The target is a DUF3830 family protein, with the sequence: MAVSASPTPQPRLELNVPDLDLTIGMRLDVEGNPELCAAIRAMLPLKSLFGHVVISGDGIWLPSRLVYMGKPVMVTRTVGSVYLNAPGQSICLTYGAITETAVVNEFAHVEDDSLAALKSVGDAVWRRTVTDPVRRSVLGILREAKD

The starting minibinder has the sequence: SKKFDTLSEAALGALQFLRKRFPKDKTYNKITAAGLKALVEEFIETGDELPNGETNLDVVVRIFAEAAKEAGNEEILKAVLEFAAEN

A model of the two together, with the target as the first chain:
């Protein structure tokens, strides 16, 4: 059996949410979007404060310092998409239903075993930043995953 | 103009404004990185309450302006104050 010829899995990132004691695993798409993946990895770790979209559905975002001037690779947004909104200066994650079709510059996708954690984080960010009477941001830490 | 309901919304607004004003300035990246780091540190220290009766905008403007002042970048400092005046 030629087991040693198996492809190497693409690299992983983690999004840690300390206030919720949750970590979301995601797989970079270096093969599909190598330039953006390199730009993202060069700025890690990123500590930032979550926000939630209000109109367009189940999406959360982290303000980002990344100035990306490279070629975008635009794909249809799905649940678990992690993408750069370069004009909007944010890294965005889709965790559920979206009310509009969008193509996005996706650099990673949340792993299947982290989709429940992503939904929990999304729901908590919605409550804390949109519906709670005293609104506050939620800390997020995006980093290279440990081996 | 629209209120900033959280520190994260105010920070995003500031970053978007600065990116539009300085789309290719590498000095912008260093200053906004320092500003975002300082904002996160202040959020961790203050918990849920804004200090000294400041709004979310006030906190973000103060922190990013201080980062620009510490870097000696008067163009970015002016832009942070313009962001404050427009919001």
């Amino acid at each position: 059996m030629a087991v040693s010829a198996s492809p190497t899995p693409q690299p992983r990132l983690e999004l840690n949410v300390p206030d919720l004691d949750l970590t979301i695993g995601m797989r970079l798409d270096v093969e599909g979007n190598p330039e953006l993946c390199a730009a993202i990895r060069a700025m890690l770790p990123l500590k930032s404060l979550f926000g939630h979209v209000v109109i367009s559905g189940d999406g959360i975002w982290l303000p980002s310092r990344l100035v990306y001037m490279g070629k975008p690779v635009m794909v249809t947004r799905t649940v678990g998409s992690v993408y750069l909104n370069a004009p909007g200066q944010s890294i965005c994650l889709t965790y559920g239903a979206i009310t509009e079709t969008a193509v996005v510059n996706e650099f990673a996708h949340v792993e299947d075993d982290s989709l429940a954690a992503l939904k929990s984080v999304g729901d908590a960010v919605w409550r804390r930043t949109v519906t709670d009477p005293v609104r506050r941001s939620v800390l997020g830490i995006l980093r290279e995953a440990k081996d | 103009s629209k209120k900033f309901d959280t520190l994260s919304e105010a920070a995003l607004g500031a970053l978007q404004f600065l990116r539009k004003r300085f789309p290719k300035d590498k000095t912008y990246n260093k200053i906004t990185a320092a500003g975002l780091k300082a904002l996160v540190e202040e959020f961790i220290e203050t918990g849920d309450e804004l200090p000294n009766g400041e709004t979310n905008l006030d906190v973000v403007v103060r922190i990013f302006a201080e980062a620009a002042k510490e870097a000696g970048n008067e163009e970015i400092l002016k832009a942070v104050l313009e962001f404050a005046a427009e919001n």

All structures and outcomes described here are computed predictions, and none has been checked by experiment.

The S8->A + R19->Y mutant is set against the starting design, and its predicted binding is far inferior. In the binder's first helix, S8 hydrogen-bonds to the backbone of target F50, while R19 bonds to target Q89 and the backbone of A86. Alanine has no hydroxyl, and tyrosine cannot reproduce arginine's array of donors. The mutant cannot be placed reliably on the target, however, so the cause is uncertain. The starting design remains the current lead.

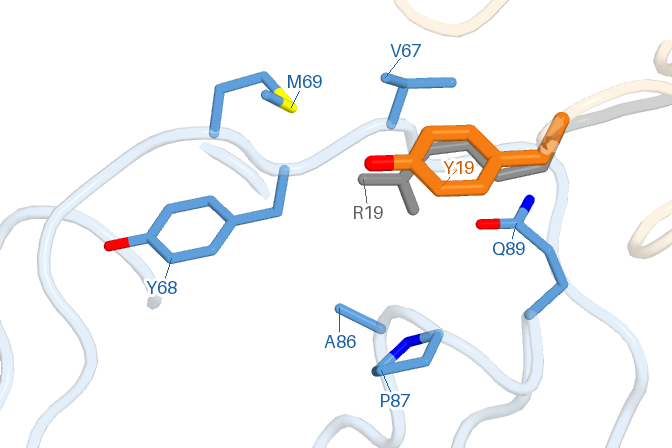
R19->Y is overlaid on the starting pose near target V67, A86, P87 and Q89, with the old side chain gray, the new one orange and target residues blue. In every panel, a dashed line is a polar contact in that particular model; the text follows the consensus of the predictions, so the two can differ.

With S8->R + Q16->H, predicted binding weakens sharply. The small binder S8 lies against target L49, and binder Q16 hydrogen-bonds to the backbone of target G88. No dependable complex emerges for the mutant. Arginine may be too bulky for the serine's place, but its effect cannot be separated from the histidine's.

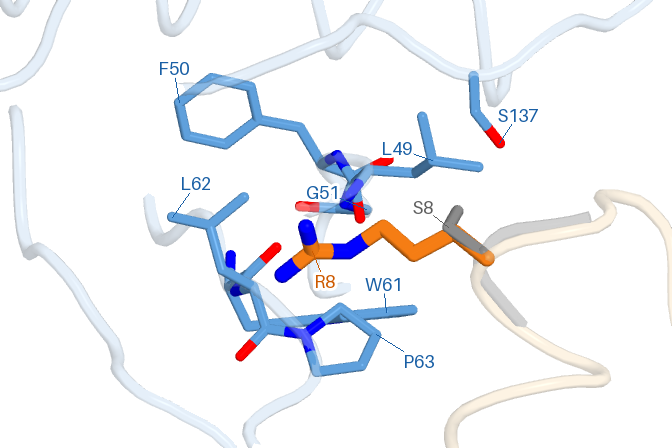
S8->R is overlaid on the starting pose beside target L49, F50, W61 and S137.

For S8->A + A11->L, binding is expected to fall far below that of the current lead. The first swap removes the hydroxyl that bonds to target F50, and the second enlarges a first-helix residue that has no steady contact with the target. Leucine might crowd its neighbours, but the mutant's position is too uncertain to tell.

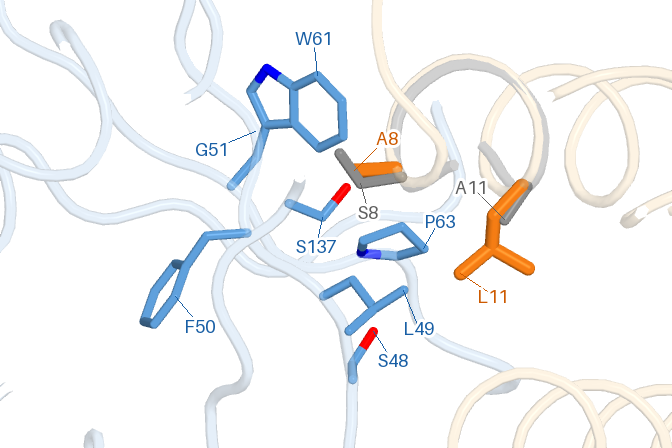
S8->A + A11->L is superimposed on the starting pose near target L49, F50 and P63.

In silico, the affinity of L7->Y + V40->L declines steeply. Binder L7 rests on target L49, and V40, in the binder's second helix, sits against target strand residues K47, S48 and L139. Both swaps add bulk over this patch. Without a trustworthy model of the complex, neither can be singled out.

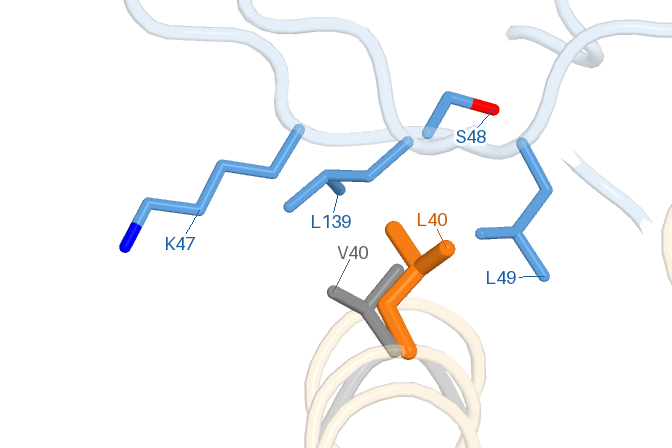
V40->L is overlaid on the starting pose against target K47, S48, L49 and L139.

The modelled grip of E9->D + Y28->S loosens greatly. Binder E9 lies against target W61, while binder Y28 covers target V67 and hydrogen-bonds to Q89. Aspartate keeps the charge and serine keeps a hydroxyl, but both are shorter. Lost reach is a plausible explanation, although the mutant settles into no clear binding arrangement.

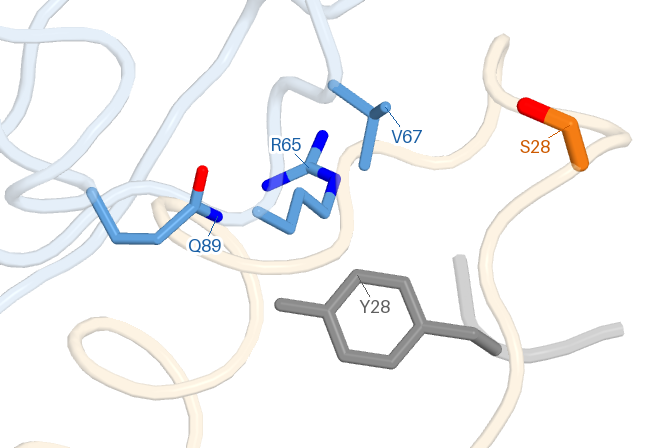
Y28->S is superimposed on the starting pose near target R65, V67 and Q89.

Set against the current lead, E9->Y + L36->Y is predicted to be an inferior binder. Y9 keeps the contact with target W61 and adds a hydrogen bond to the backbone of H52. Where binder L36 only grazes the target, Y36 presses on target S48 and P63 and bonds to the backbone of L49. Elsewhere, binder L15, R19 and Y28 lose their respective contacts with target P63, A86 and V67. The rings may gain their local contacts by displacing the rest of the interface.

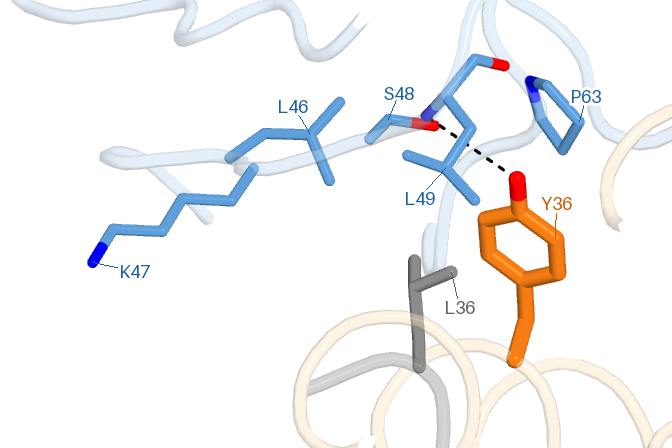
L36->Y is shown with target K47, S48, L49 and P63.

With K37->D + D48->G, predicted binding improves greatly. Binder K37, in the second helix, has no steady partner, whereas D37 forms a salt bridge with target R65, replacing a likely repulsion with an attraction. In the following loop, G48 gives up the aspartate's salt bridge to target R136 and only brushes that residue. Binder L36 also settles onto target P63 and S64, and the backbone of binder L7 bonds to target S137. The new charge pair is an appealing explanation, but glycine's flexibility may contribute too. Both swaps are carried forward into the current lead.

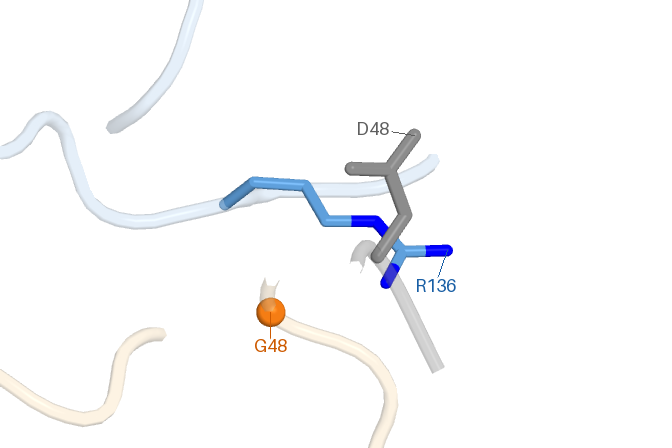
D48->G is shown beside target R136.

Once L12->Y + V40->A is introduced, binding is expected to decrease markedly. Binder L12 lies on target W61 and P63. Tyrosine keeps these contacts, extends to target G88 and S90, and bonds to the G88 backbone, while binder Q16 loses its own bond there. A40 retains the valine's contact with target K47 but no longer reaches S48. The mutant thus seems to trade one hydrogen bond for another at G88 while thinning the packing under the second helix.

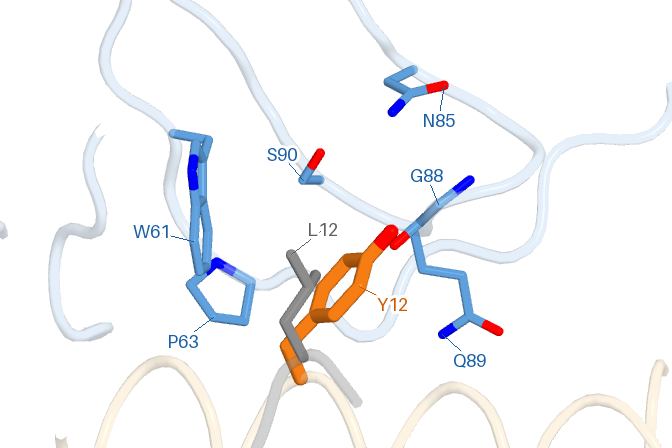
L12->Y is shown among target W61, P63, G88 and S90.

The computed affinity of S8->Y + A33->E drops far below that of the current lead. Binder E33 stays against target R65 and adds a salt bridge to it. Y8 spreads across target L49, F50, G51, W61 and P63, but lacks the serine's side-chain bonds to F50 and S137. Binder E9 leaves target W61, and binder L36 leaves P63. The large ring probably wedges the surfaces apart, and any benefit from the salt bridge is hidden.

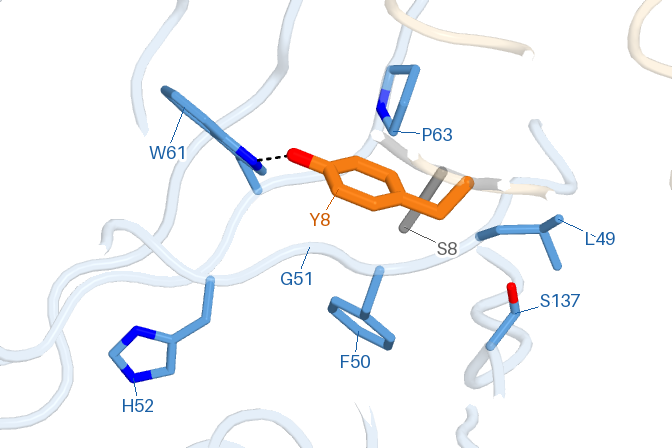
S8->Y is shown with target L49, F50, G51, W61 and P63.

The predicted grip of T6->I + E41->P loosens considerably. In the loop before the first helix, binder I6 keeps the threonine's contacts with target T129 and R135 and adds R136. Binder E41 only skims target K47, and P41 has no lasting contact. Proline lacks the amide hydrogen that a helix needs, so it may distort the second helix. That would fit the withdrawal of binder L36 from target P63 and R65.

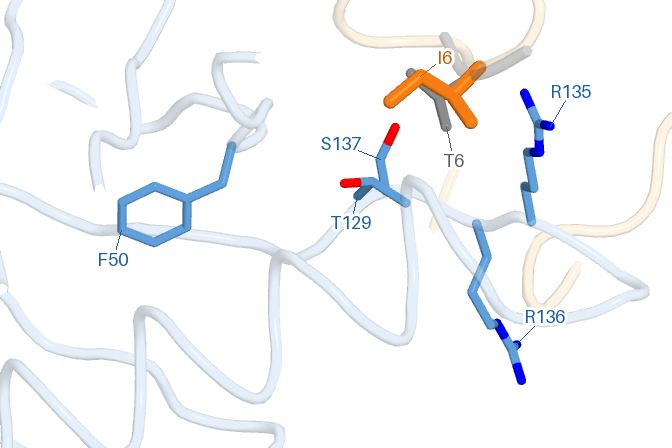
T6->I is shown near target T129, R135 and R136.

The L36->Y + D37->K mutant is compared with the current lead, and its modelled binding is far inferior. Binder L36 fits against target P63, S64 and R65, of which tyrosine keeps only P63. Lysine at 37 abolishes the salt bridge and returns a positive charge to the vicinity of target R65. Both swaps erode the hold on the same target loop, so either could account for the loss.

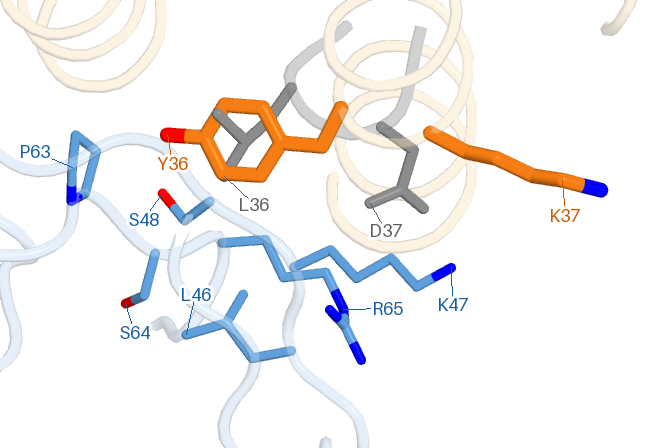
L36->Y + D37->K is shown beside target P63, S64 and R65.

With L7->F + L15->T, computed binding weakens substantially. Binder F7 retains the backbone bond to target S137 and adds packing on L49, and binder T15 touches target Q89 as the leucine does. These local contacts do not explain the decline. Farther away, binder L36 parts from target P63 and S64, and D37 loses its salt bridge, suggesting that changes in the first helix can unseat the second.

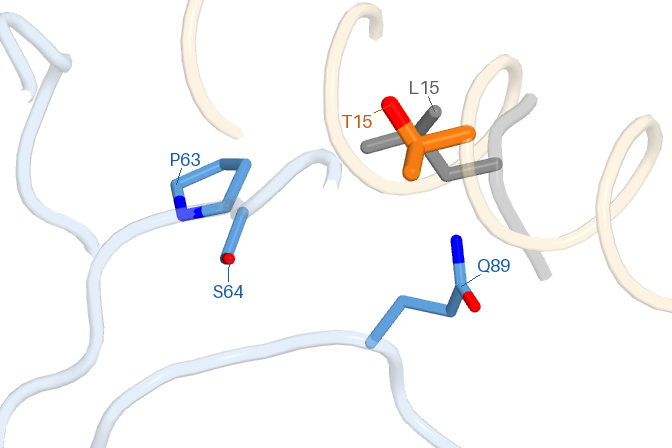
L15->T is shown with target P63, S64 and Q89.

For Q16->S + V40->W, binding is expected to stay about level with the current lead. The short S16 loses the glutamine's hydrogen bond to target G88. W40 keeps the valine's contacts with target K47 and S48 and reaches the hydrophobic P18, L139 and I141. Wider burial may offset the lost bond, or both swaps may matter little. Neither is retained.

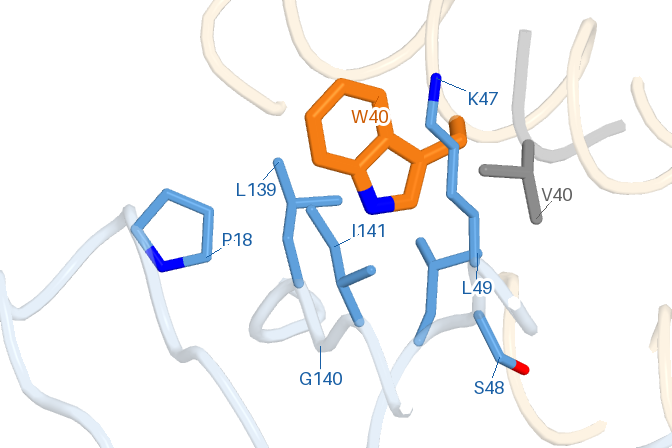
V40->W is shown against target P18, K47, S48, L139 and I141.

In silico, the affinity of L7->S + R19->T is on par with that of the current lead. S7 loses the backbone bond to target S137, and neighbouring binder S8 also lets go of that residue. T19 gives up the arginine's bond to target A86, but still bonds to Q89 and now touches V67. Binder L15, Y28 and T32 gain contacts with target R65, which may compensate. The current lead is unchanged.

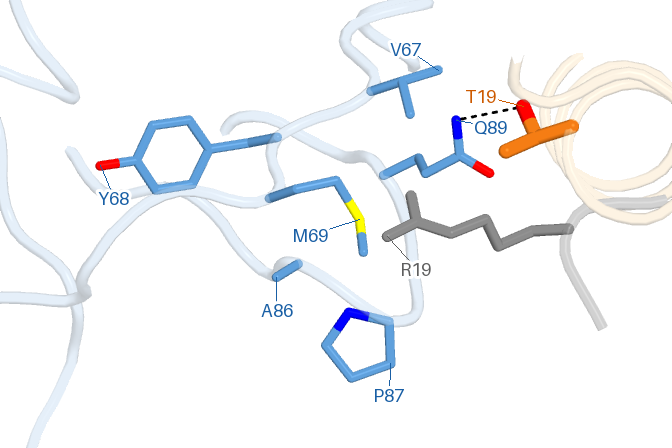
R19->T is shown near target V67, A86 and Q89.

The grip of S8->A + R19->Y, now made alongside D37 and G48, is predicted to tighten. A8 loses the serine's side-chain hydrogen bonds but stays against target L49 and W61, a nonpolar setting that suits a methyl group, and keeps its backbone bond to S137. Y19 exchanges the arginine's hydrogen bonds for packing on target P87, while remaining against Q89. Binder Q16 loses its bond to target G88, but binder Y28 gains one to Q89 and binder N29 one to the backbone of R65. Both swaps join the current lead. The same pair fares far worse in the starting design, so its value depends on context, perhaps because the swaps at 37 and 48 now hold the binder in place.

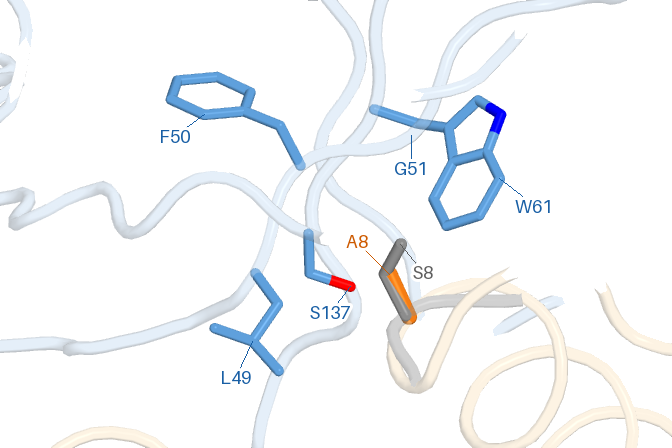
S8->A is shown among target L49, F50, W61 and S137.

Set against the current lead, L12->F + P23->A is essentially indistinguishable in predicted binding. Binder F12 stays on target W61 and trades P63 for G88 and S90, apparently an even exchange. At binder loop position 23, proline and alanine alike make only glancing contact with target V67 and M69. Neither swap is kept.

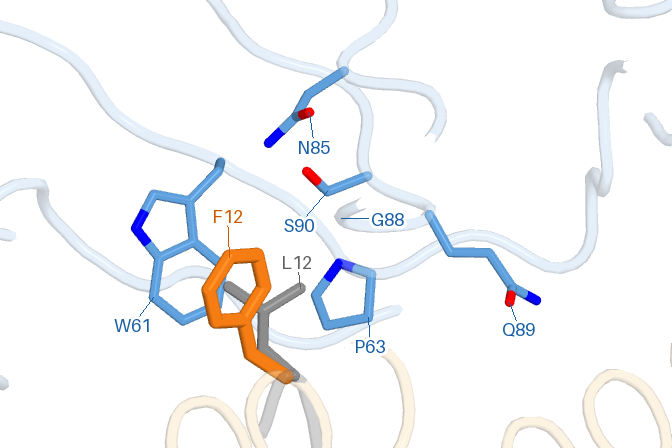
L12->F is shown with target W61, P63, G88 and S90.

With L12->Y + Y28->I, modelled binding weakens severely. Binder Y12 leaves target P63, lies against W61, Q89 and S90, and hydrogen-bonds to N85. I28 loses all of the tyrosine's hold on target V67 and Q89. Binder Y19 also slips off target P87, and binder N29 loses its bond to R65. Removing Y28 is a likely cost, although Y12 appears in an earlier poor mutant and may share the blame.

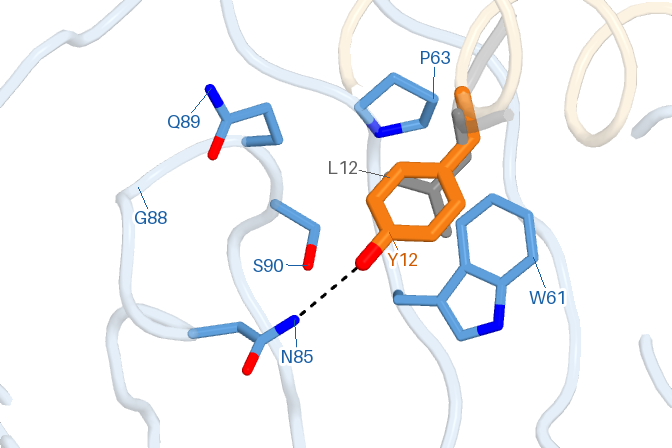
L12->Y is shown among target W61, N85, Q89 and S90.

Once Y19->N + T32->A is introduced, binding is expected to decrease relative to the current lead. N19 still touches target Q89 but does not reach P87. Binder position 32 stays marginal, grazing target Q89 as threonine and R65 as alanine. Binder Q16 regains its bond to target G88, while binder Y28 loses its packing on Q89 and binder N29 its bond to R65. Aromatic rings stack well on proline, so the lost P87 contact may contribute.

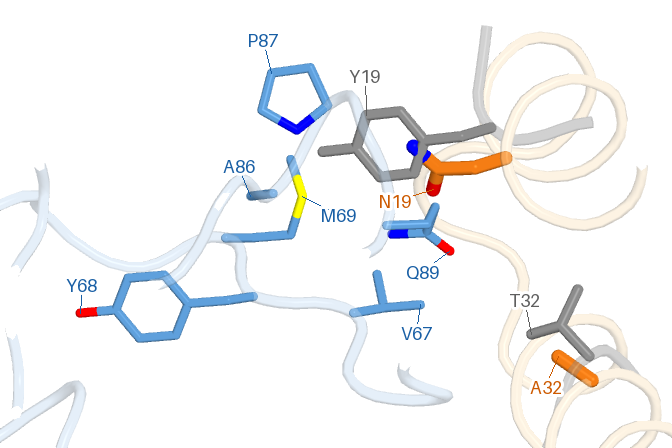
Y19->N + T32->A is shown near target V67, P87 and Q89.

The best design in the series carries S8->A + R19->Y + K37->D + D48->G and is predicted to bind far better than the starting design, with a confidently modelled interface. Its sequence is: SKKFDTLAEAALGALQFLYKRFPKDKTYNKITAAGLDALVEEFIETGGELPNGETNLDVVVRIFAEAAKEAGNEEILKAVLEFAAEN

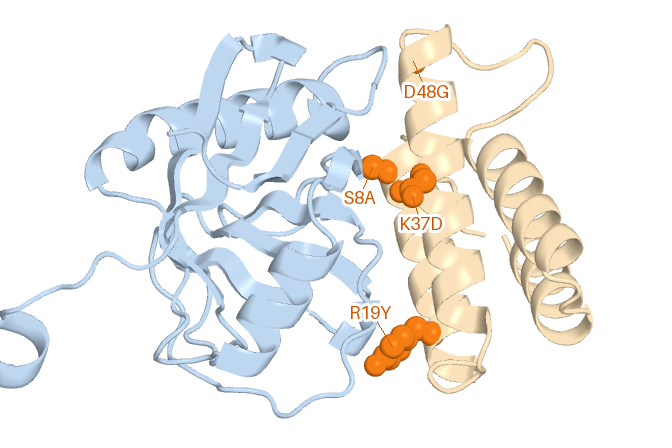
The whole final complex is shown with the target pale blue, the binder pale orange and the side chains that differ from the start as orange spheres.

Against this target, the predictions favor a binder whose first helix lies close against target L49, W61 and P63. That calls for a small residue at binder position 8 and a nonpolar one at 12, either leucine or phenylalanine, with the backbone at 7 and 8 bonded to target S137. Ahead of the helix, binder D5 pairs with target R135. Farther along, binder L15, Y19 and Y28 gather around target Q89, with Y19 also covering P87 and Y28 supplying both a ring and a hydrogen bond. The pairing of A8 with Y19 is favored only when D37 and G48 are present.

On the second helix, the predictions favor leucine at 36 against target P63, S64 and R65, and an acidic residue at 37 facing R65, accompanied by glycine at loop position 48. Binder V40, F43 and I44 provide nonpolar cover over the target strands, with room for tryptophan at 40. Because the swaps come in pairs, the cautions are inferences: avoid bulk at 8, aromatic rings at 7, tyrosine at 12 or 36, a positive charge at 37, proline within the second helix, and removal of the tyrosine at 28. A larger side chain often gains contacts of its own, but the predictions tend to favor designs that keep both helices seated together.